The target is Enhancer of rudimentary (erh) from Anaeramoeba flamelloides.

Target sequence: MSKREKHTILLLQISENRSSRTYYDYPTVTAAMNGICSIFEQKLREHTKNRNVEYDTEDINYFLDNITDISCLVLDFETNQYSPRSRNWIKERLKKHLIKISRRNENY

Starting nanobody, numbered sequentially along the chain: EVQLVESGGGLVQPGRSLTLSCAASGFISNFPYVGWYRQAPGKQRELVAAIILKNIYDADSVKGRFTISRDNAKNSIYLQMNSLRPEDTALYYCAAQSFRSDFDYWGQGTQVTVSS

The two are predicted to dock like this:
Amino acid sequence: MSKREKHTILLLQISENRSSRTYYDYPTVTAAMNGICSIFEQKLREHTKNRNVEYDTEDINYFLDNITDISCLVLDFETNQYSPRSRNWIKERLKKHLIKISRRNENY
Amino acid sequence: EVQLVESGGGLVQPGRSLTLSCAASGFISNFPYVGWYRQAPGKQRELVAAIILKNIYDADSVKGRFTISRDNAKNSIYLQMNSLRPEDTALYYCAAQSFRSDFDYWGQGTQVTVSS
Repeated sequence: MSKREKHTILLLQISENRSSRTYYDYPTVTAAMNGICSIFEQKLREHTKNRNVEYDTEDINYFLDNITDISCLVLDFETNQYSPRSRNWIKERLKKHLIKISRRNENY
Repeated sequence: EVQLVESGGGLVQPGRSLTLSCAASGFISNFPYVGWYRQAPGKQRELVAAIILKNIYDADSVKGRFTISRDNAKNSIYLQMNSLRPEDTALYYCAAQSFRSDFDYWGQGTQVTVSS
């Protein structure tokens, strides 16, 4: 089994309103990190009207710390069960993901 | 949970300067969006200047004359208004937004009147 194909379920509640609770289904942890970036970027665009906004790891960490709830379930191939991952775990994985995205942007 | 209170408005002559202040009752130092808006009688509210994360935006009508800033230690937002013109006459509002809230926080406004 490939480590690259760890099915990941993102559990998310952005606002205090319970109706904002939702989940997302991703084929990999990397895809889930892309998904989180897309959600964050959409929130930024709601306020910028026709302007792109530059951000760094501190900005998205602030987002993750200031939403109501975030966690994910990651398929553990050893046990064939989903392991829960905390907000802090997500923050660390996303930090590495943002560094990779920054290097990709330099190449194109 | 957050209240914003503007101050520093008043009656000034054209060409003079004013500094508007916005004090927050709740912690806003890491809010992704803070800004100043204005509304003249009979007109729509318009954005004057904003700080969005680390980016600064201003309206074309005030470009080069107005400067937004924030002081996280004082939990405050400022608008430095230079070279004031009669068309800058308006009620000026401070606004802030967190990721967690479904709504913006707004102050009650402070009046700026530019007249000879």

All structures and outcomes here are computed predictions, not laboratory measurements.

## Round 1

What's the predicted binding verdict on N30I+R100H, against the starting design?

Prediction: Unfavorable, with weaker binding. Originally, N30 in CDR1 makes a backbone hydrogen bond to target Y62, and R100 in CDR3 forms a salt bridge with target E16. The variant cannot be placed reliably. A shorter, mostly neutral histidine may forfeit the salt bridge, but either mutation could be responsible.

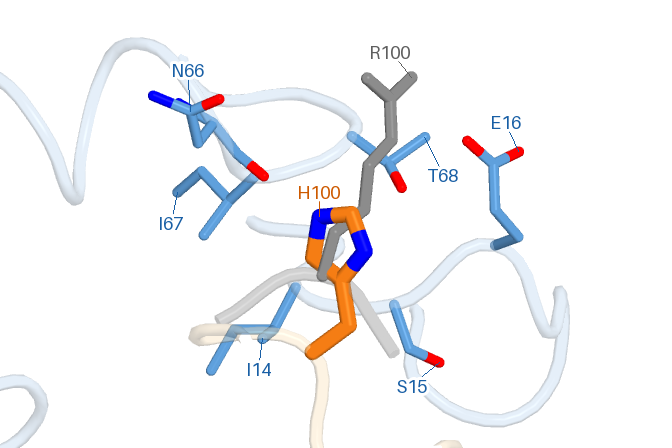
R100H laid onto the earlier pose, with the old side chain gray, the new one orange, and target residues including E16 and N66 blue. These views use one predicted model apiece and draw its polar contacts as dashes; the description keeps to bonds found in a majority of the models.

## Round 2

Does I52A show enhanced predicted affinity over the starting design?

Prediction: Yes, greatly enhanced. In CDR2, I52 rests against target T48 and V53, whereas alanine meets target L44. Binder S29 and P32 gain contacts with target Y62, and binder Y33 hydrogen-bonds to the backbone of target K43. The smaller side chain may let neighboring loops settle closer. I52A is carried forward.

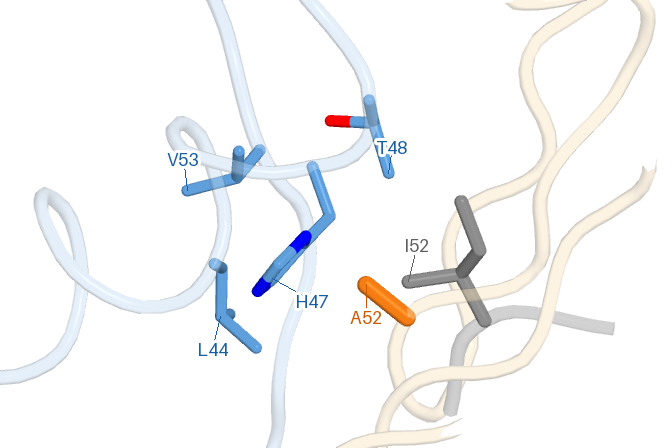
I52A with target L44, H47, T48 and V53.

## Round 3

Is F99Y+D102S expected to bind more tightly than the best design so far?

Prediction: No, less tightly. Tyrosine keeps the packing of F99 against target Y62 and F63 and adds N66. Serine gives up the hydrogen bonds from D102 to target S15 and N17, and binder P32, L53 and K54 lose some packing. The cost cannot be assigned to one mutation.

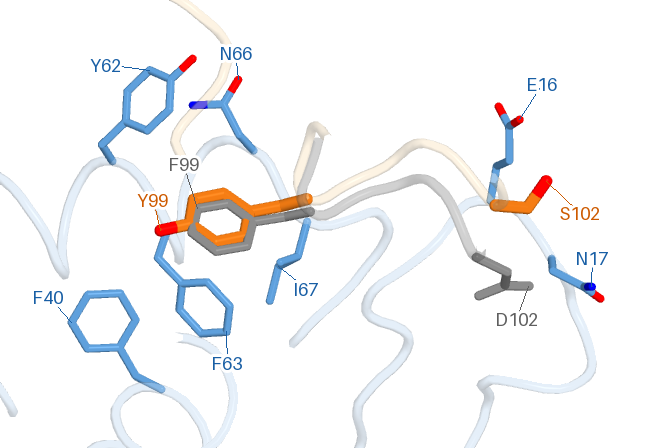
F99Y+D102S with target N17, Y62, F63 and N66.

## Round 4

Quick check on Q97K+R100L+D102N: gain, loss, or wash?

Prediction: A large loss. Beforehand, Q97 hydrogen-bonds to target H47, R100 to the target backbone at E16 and N66, and D102 to target S15 and N17. No dependable binding arrangement emerges afterward, perhaps because several polar contacts and charges change together.

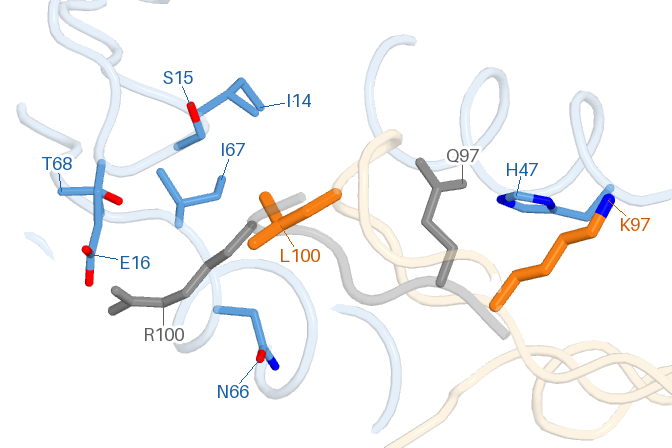
Q97K and R100L with target E16, H47, N66 and I67.

## Round 5

What's the predicted binding verdict on Y57W+F99I+D102S?

Prediction: Indifferent, with no real change. Tryptophan extends the packing of Y57 from target T48 and K49 to N50. Isoleucine retains target Y62 and F63 and adds N66 and I67, suggesting that position 99 need not be aromatic. Serine bonds to target S15 but not N17. Gains and losses may cancel, and the mutations are not kept.

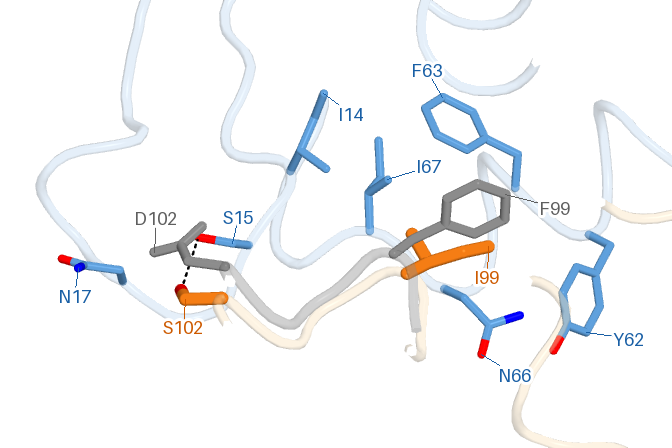
F99I and D102S with target S15, N17, Y62 and F63.

## Round 6

Does N30F+F31M+R100S show enhanced predicted affinity over the best design so far?

Prediction: No, greatly diminished. Binder N30 and F31 only graze target Y62; afterward F30 lies against it, while M31 has no lasting contact. Serine loses the hold of R100 on target E16, N66 and I67, a plausible cause that this combination does not isolate.

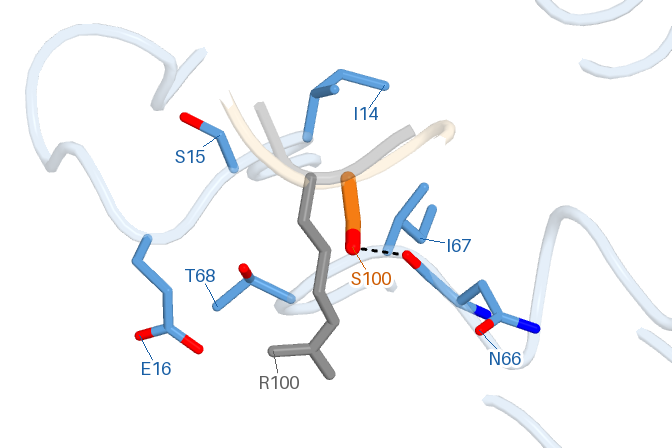
R100S with target S15, E16, N66 and I67.

## Round 7

Is Q97R+S101P+D102N expected to bind more tightly than the best design so far?

Prediction: No, less tightly. Arginine preserves the hydrogen bond from Q97 to target H47, and proline, like S101, only brushes target S15. Asparagine loses the bonds from D102 to target S15 and N17. The charged carboxylate may be the better acceptor, though proline could also distort the loop.

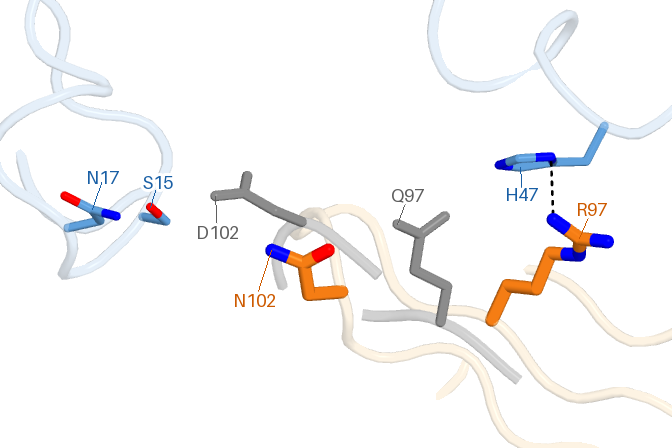
Q97R and D102N with target S15, N17 and H47.

## Round 8

Quick check on P32V: gain, loss, or wash?

Prediction: A large loss. P32 sits against target Y62, while valine merely skims target L44. Binder K54 and R100 also lose packing against target D56 and I67, respectively. Valine seems to surrender a contact without supplying a useful replacement.

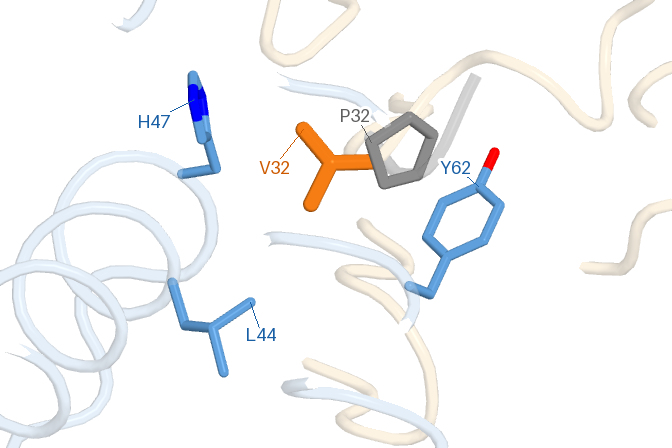
P32V with target L44, H47 and Y62.

## Round 9

What's the predicted binding verdict on K54N+R100L+D104N?

Prediction: Unfavorable, with much weaker binding. K54 forms salt bridges with target D56 and D59, which neutral asparagine cannot reproduce. R100 engages target E16, N66 and I67, while D104 hardly reaches target H47. The variant's placement is uncertain, so blaming the lost positive charges is an inference.

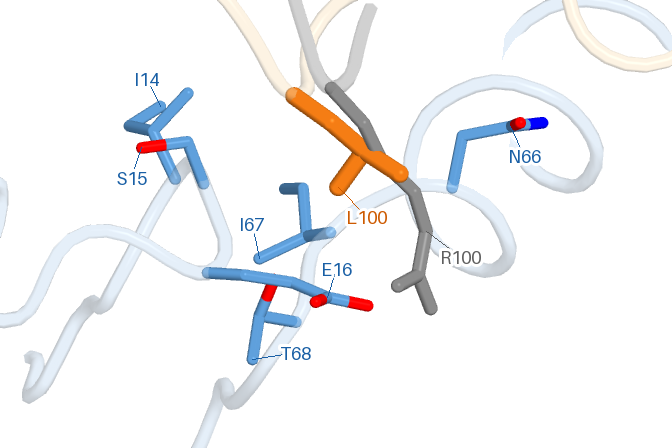
R100L with target E16, N66 and I67.

## Round 10

Does F99Q show enhanced predicted affinity over the best design so far?

Prediction: No, greatly diminished. Glutamine hydrogen-bonds to the target backbone at F63 and N66 but loses phenylalanine's packing against target Y62. The salt bridge from binder K54 to target D59 also disappears. New polar bonds apparently cannot replace hydrophobic coverage of this aromatic patch.

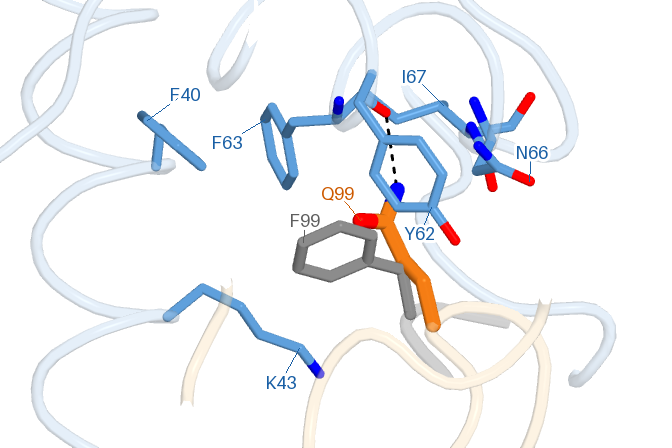
F99Q with target Y62, F63 and N66.

## Round 11

Is L53W expected to bind more tightly than the best design so far?

Prediction: No, far less tightly. L53 nestles among target F40, L44, D59 and Y62. With tryptophan, no trustworthy complex is modelled. Its bulky rings are probably too large for this mostly hydrophobic pocket.

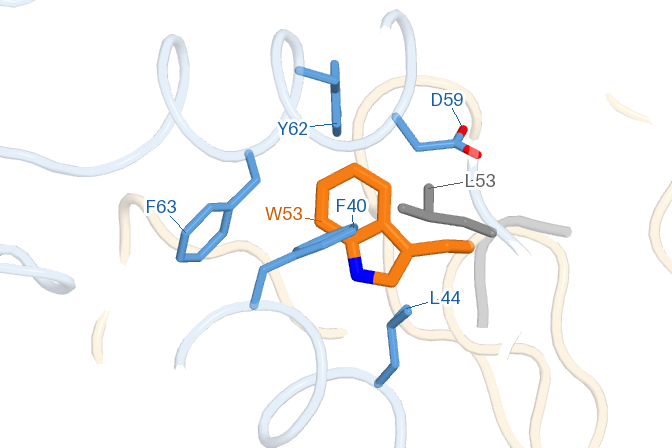
L53W with target F40, L44, D59 and Y62.

## Round 12

Quick check on S101N: gain, loss, or wash?

Prediction: A loss. S101 makes only glancing contact with target S15, and asparagine finds no stable partner. The contacts do not explain this result.

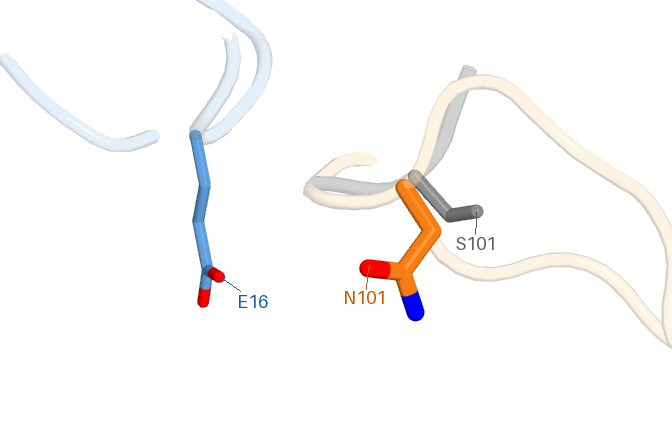
S101N with target E16.

## Round 13

What's the predicted binding verdict on N30Y+Y33T+F99T?

Prediction: Unfavorable, with much weaker binding. N30 scarcely meets target Y62, but Y33 lies against target K43 and H47, and F99 against target Y62 and F63. The variant has no reliable placement. Threonines may be too small to replace those rings, though the tyrosine at position 30 could also contribute.

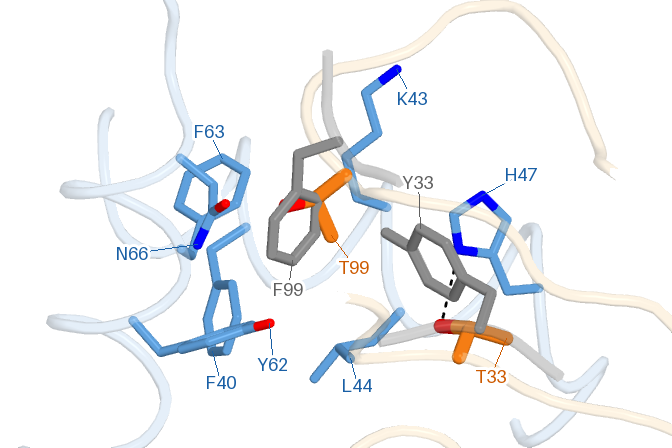
Y33T and F99T with target K43, H47, Y62 and F63.

## Round 14

Does P32F+Y57D show enhanced predicted affinity over the best design so far?

Prediction: Yes, enhanced. Position 32 trades target Y62 for H47, finding the replacement contact that valine lacks. Aspartate keeps the packing of Y57 against target T48 and K49, and its charge may suit that lysine. Binder D57 and D58 both gain hydrogen bonds to target K49. The mutations are carried forward together, their separate contributions unknown.

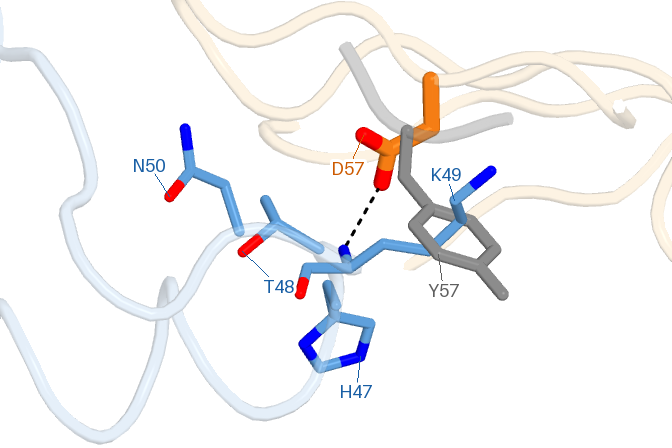
Y57D with target H47, T48, K49 and N50.

## Round 15

Is N30D expected to bind more tightly than the best design so far?

Prediction: No, about as tightly. Both residues hydrogen-bond to target Y62 through their backbone, which may explain why the added charge matters little. N30 stays.

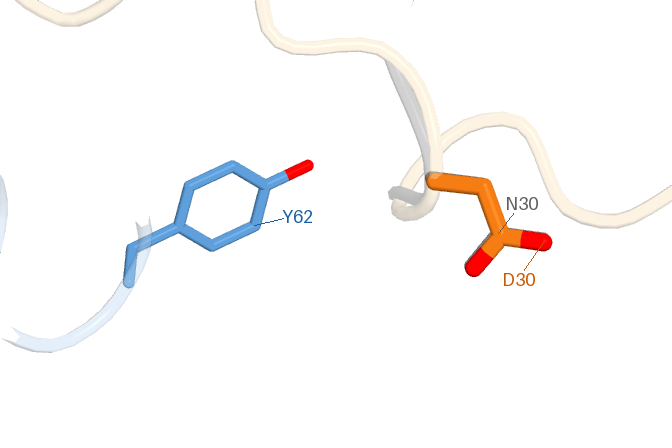
N30D with target Y62.

## Round 16

Quick check on D58Y+Q97K+D104P: gain, loss, or wash?

Prediction: A gain. Position 58 keeps its backbone bond to target K49. Lysine stays against target H47 but loses the hydrogen bond of Q97, and position 104 has no persistent contact before or after. These contacts leave the gain unexplained. All three mutations are carried forward.

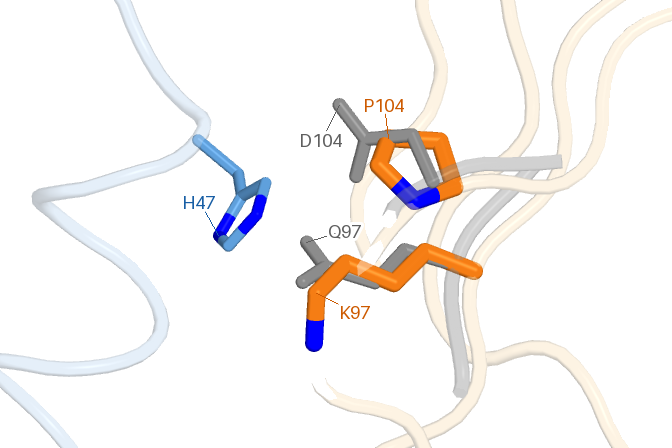
Q97K and D104P with target H47.

## Round 17

What's the predicted binding verdict on Y58L?

Prediction: Indifferent, with no real change. Leucine retains the backbone hydrogen bond to target K49, suggesting that the tyrosine ring is dispensable. Y58 stays.

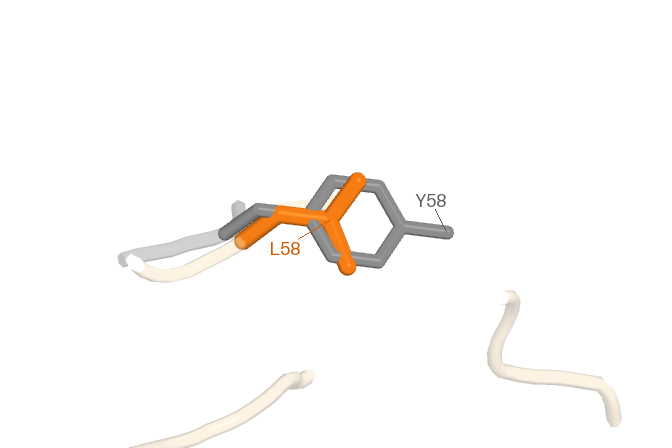
Y58L, with no target residue close enough to be drawn.

## What the predictions favor

The best design overall carries P32F+I52A+Y57D+D58Y+Q97K+D104P. Its interface is confidently modelled, and its predicted binding is far better than that of the starting design.

Final sequence: EVQLVESGGGLVQPGRSLTLSCAASGFISNFFYVGWYRQAPGKQRELVAAIALKNIDYADSVKGRFTISRDNAKNSIYLQMNSLRPEDTALYYCAAKSFRSDFPYWGQGTQVTVSS

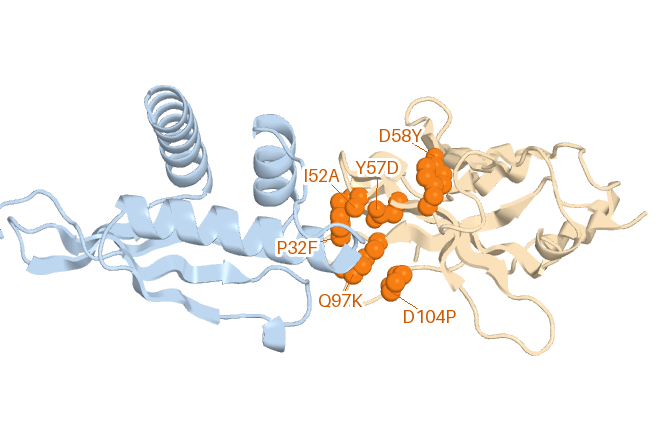
The whole final complex, with the target pale blue, the binder pale orange, and side chains that differ from the start as orange spheres.

The predictions favor hydrophobic side chains around target Y62: leucine at binder position 53 and phenylalanine, or possibly isoleucine, at 99. Alanine at 52 is the only gain traced to a single mutation. Binder F32, Y33 and K97 gather around target H47.

Around this core, the favored design pairs binder K54 with target D56 and D59, binder R100 with target E16, N66 and I67, binder D102 with target S15 and N17, and binder D57 with target K49. Binder positions 30 and 58 bond through their backbones and tolerate some change.

The predictions argue against tryptophan at binder position 53, glutamine at 99, valine at 32 and asparagine at 101. They also favor keeping Y33, K54 and R100, although that evidence comes only from combined mutations.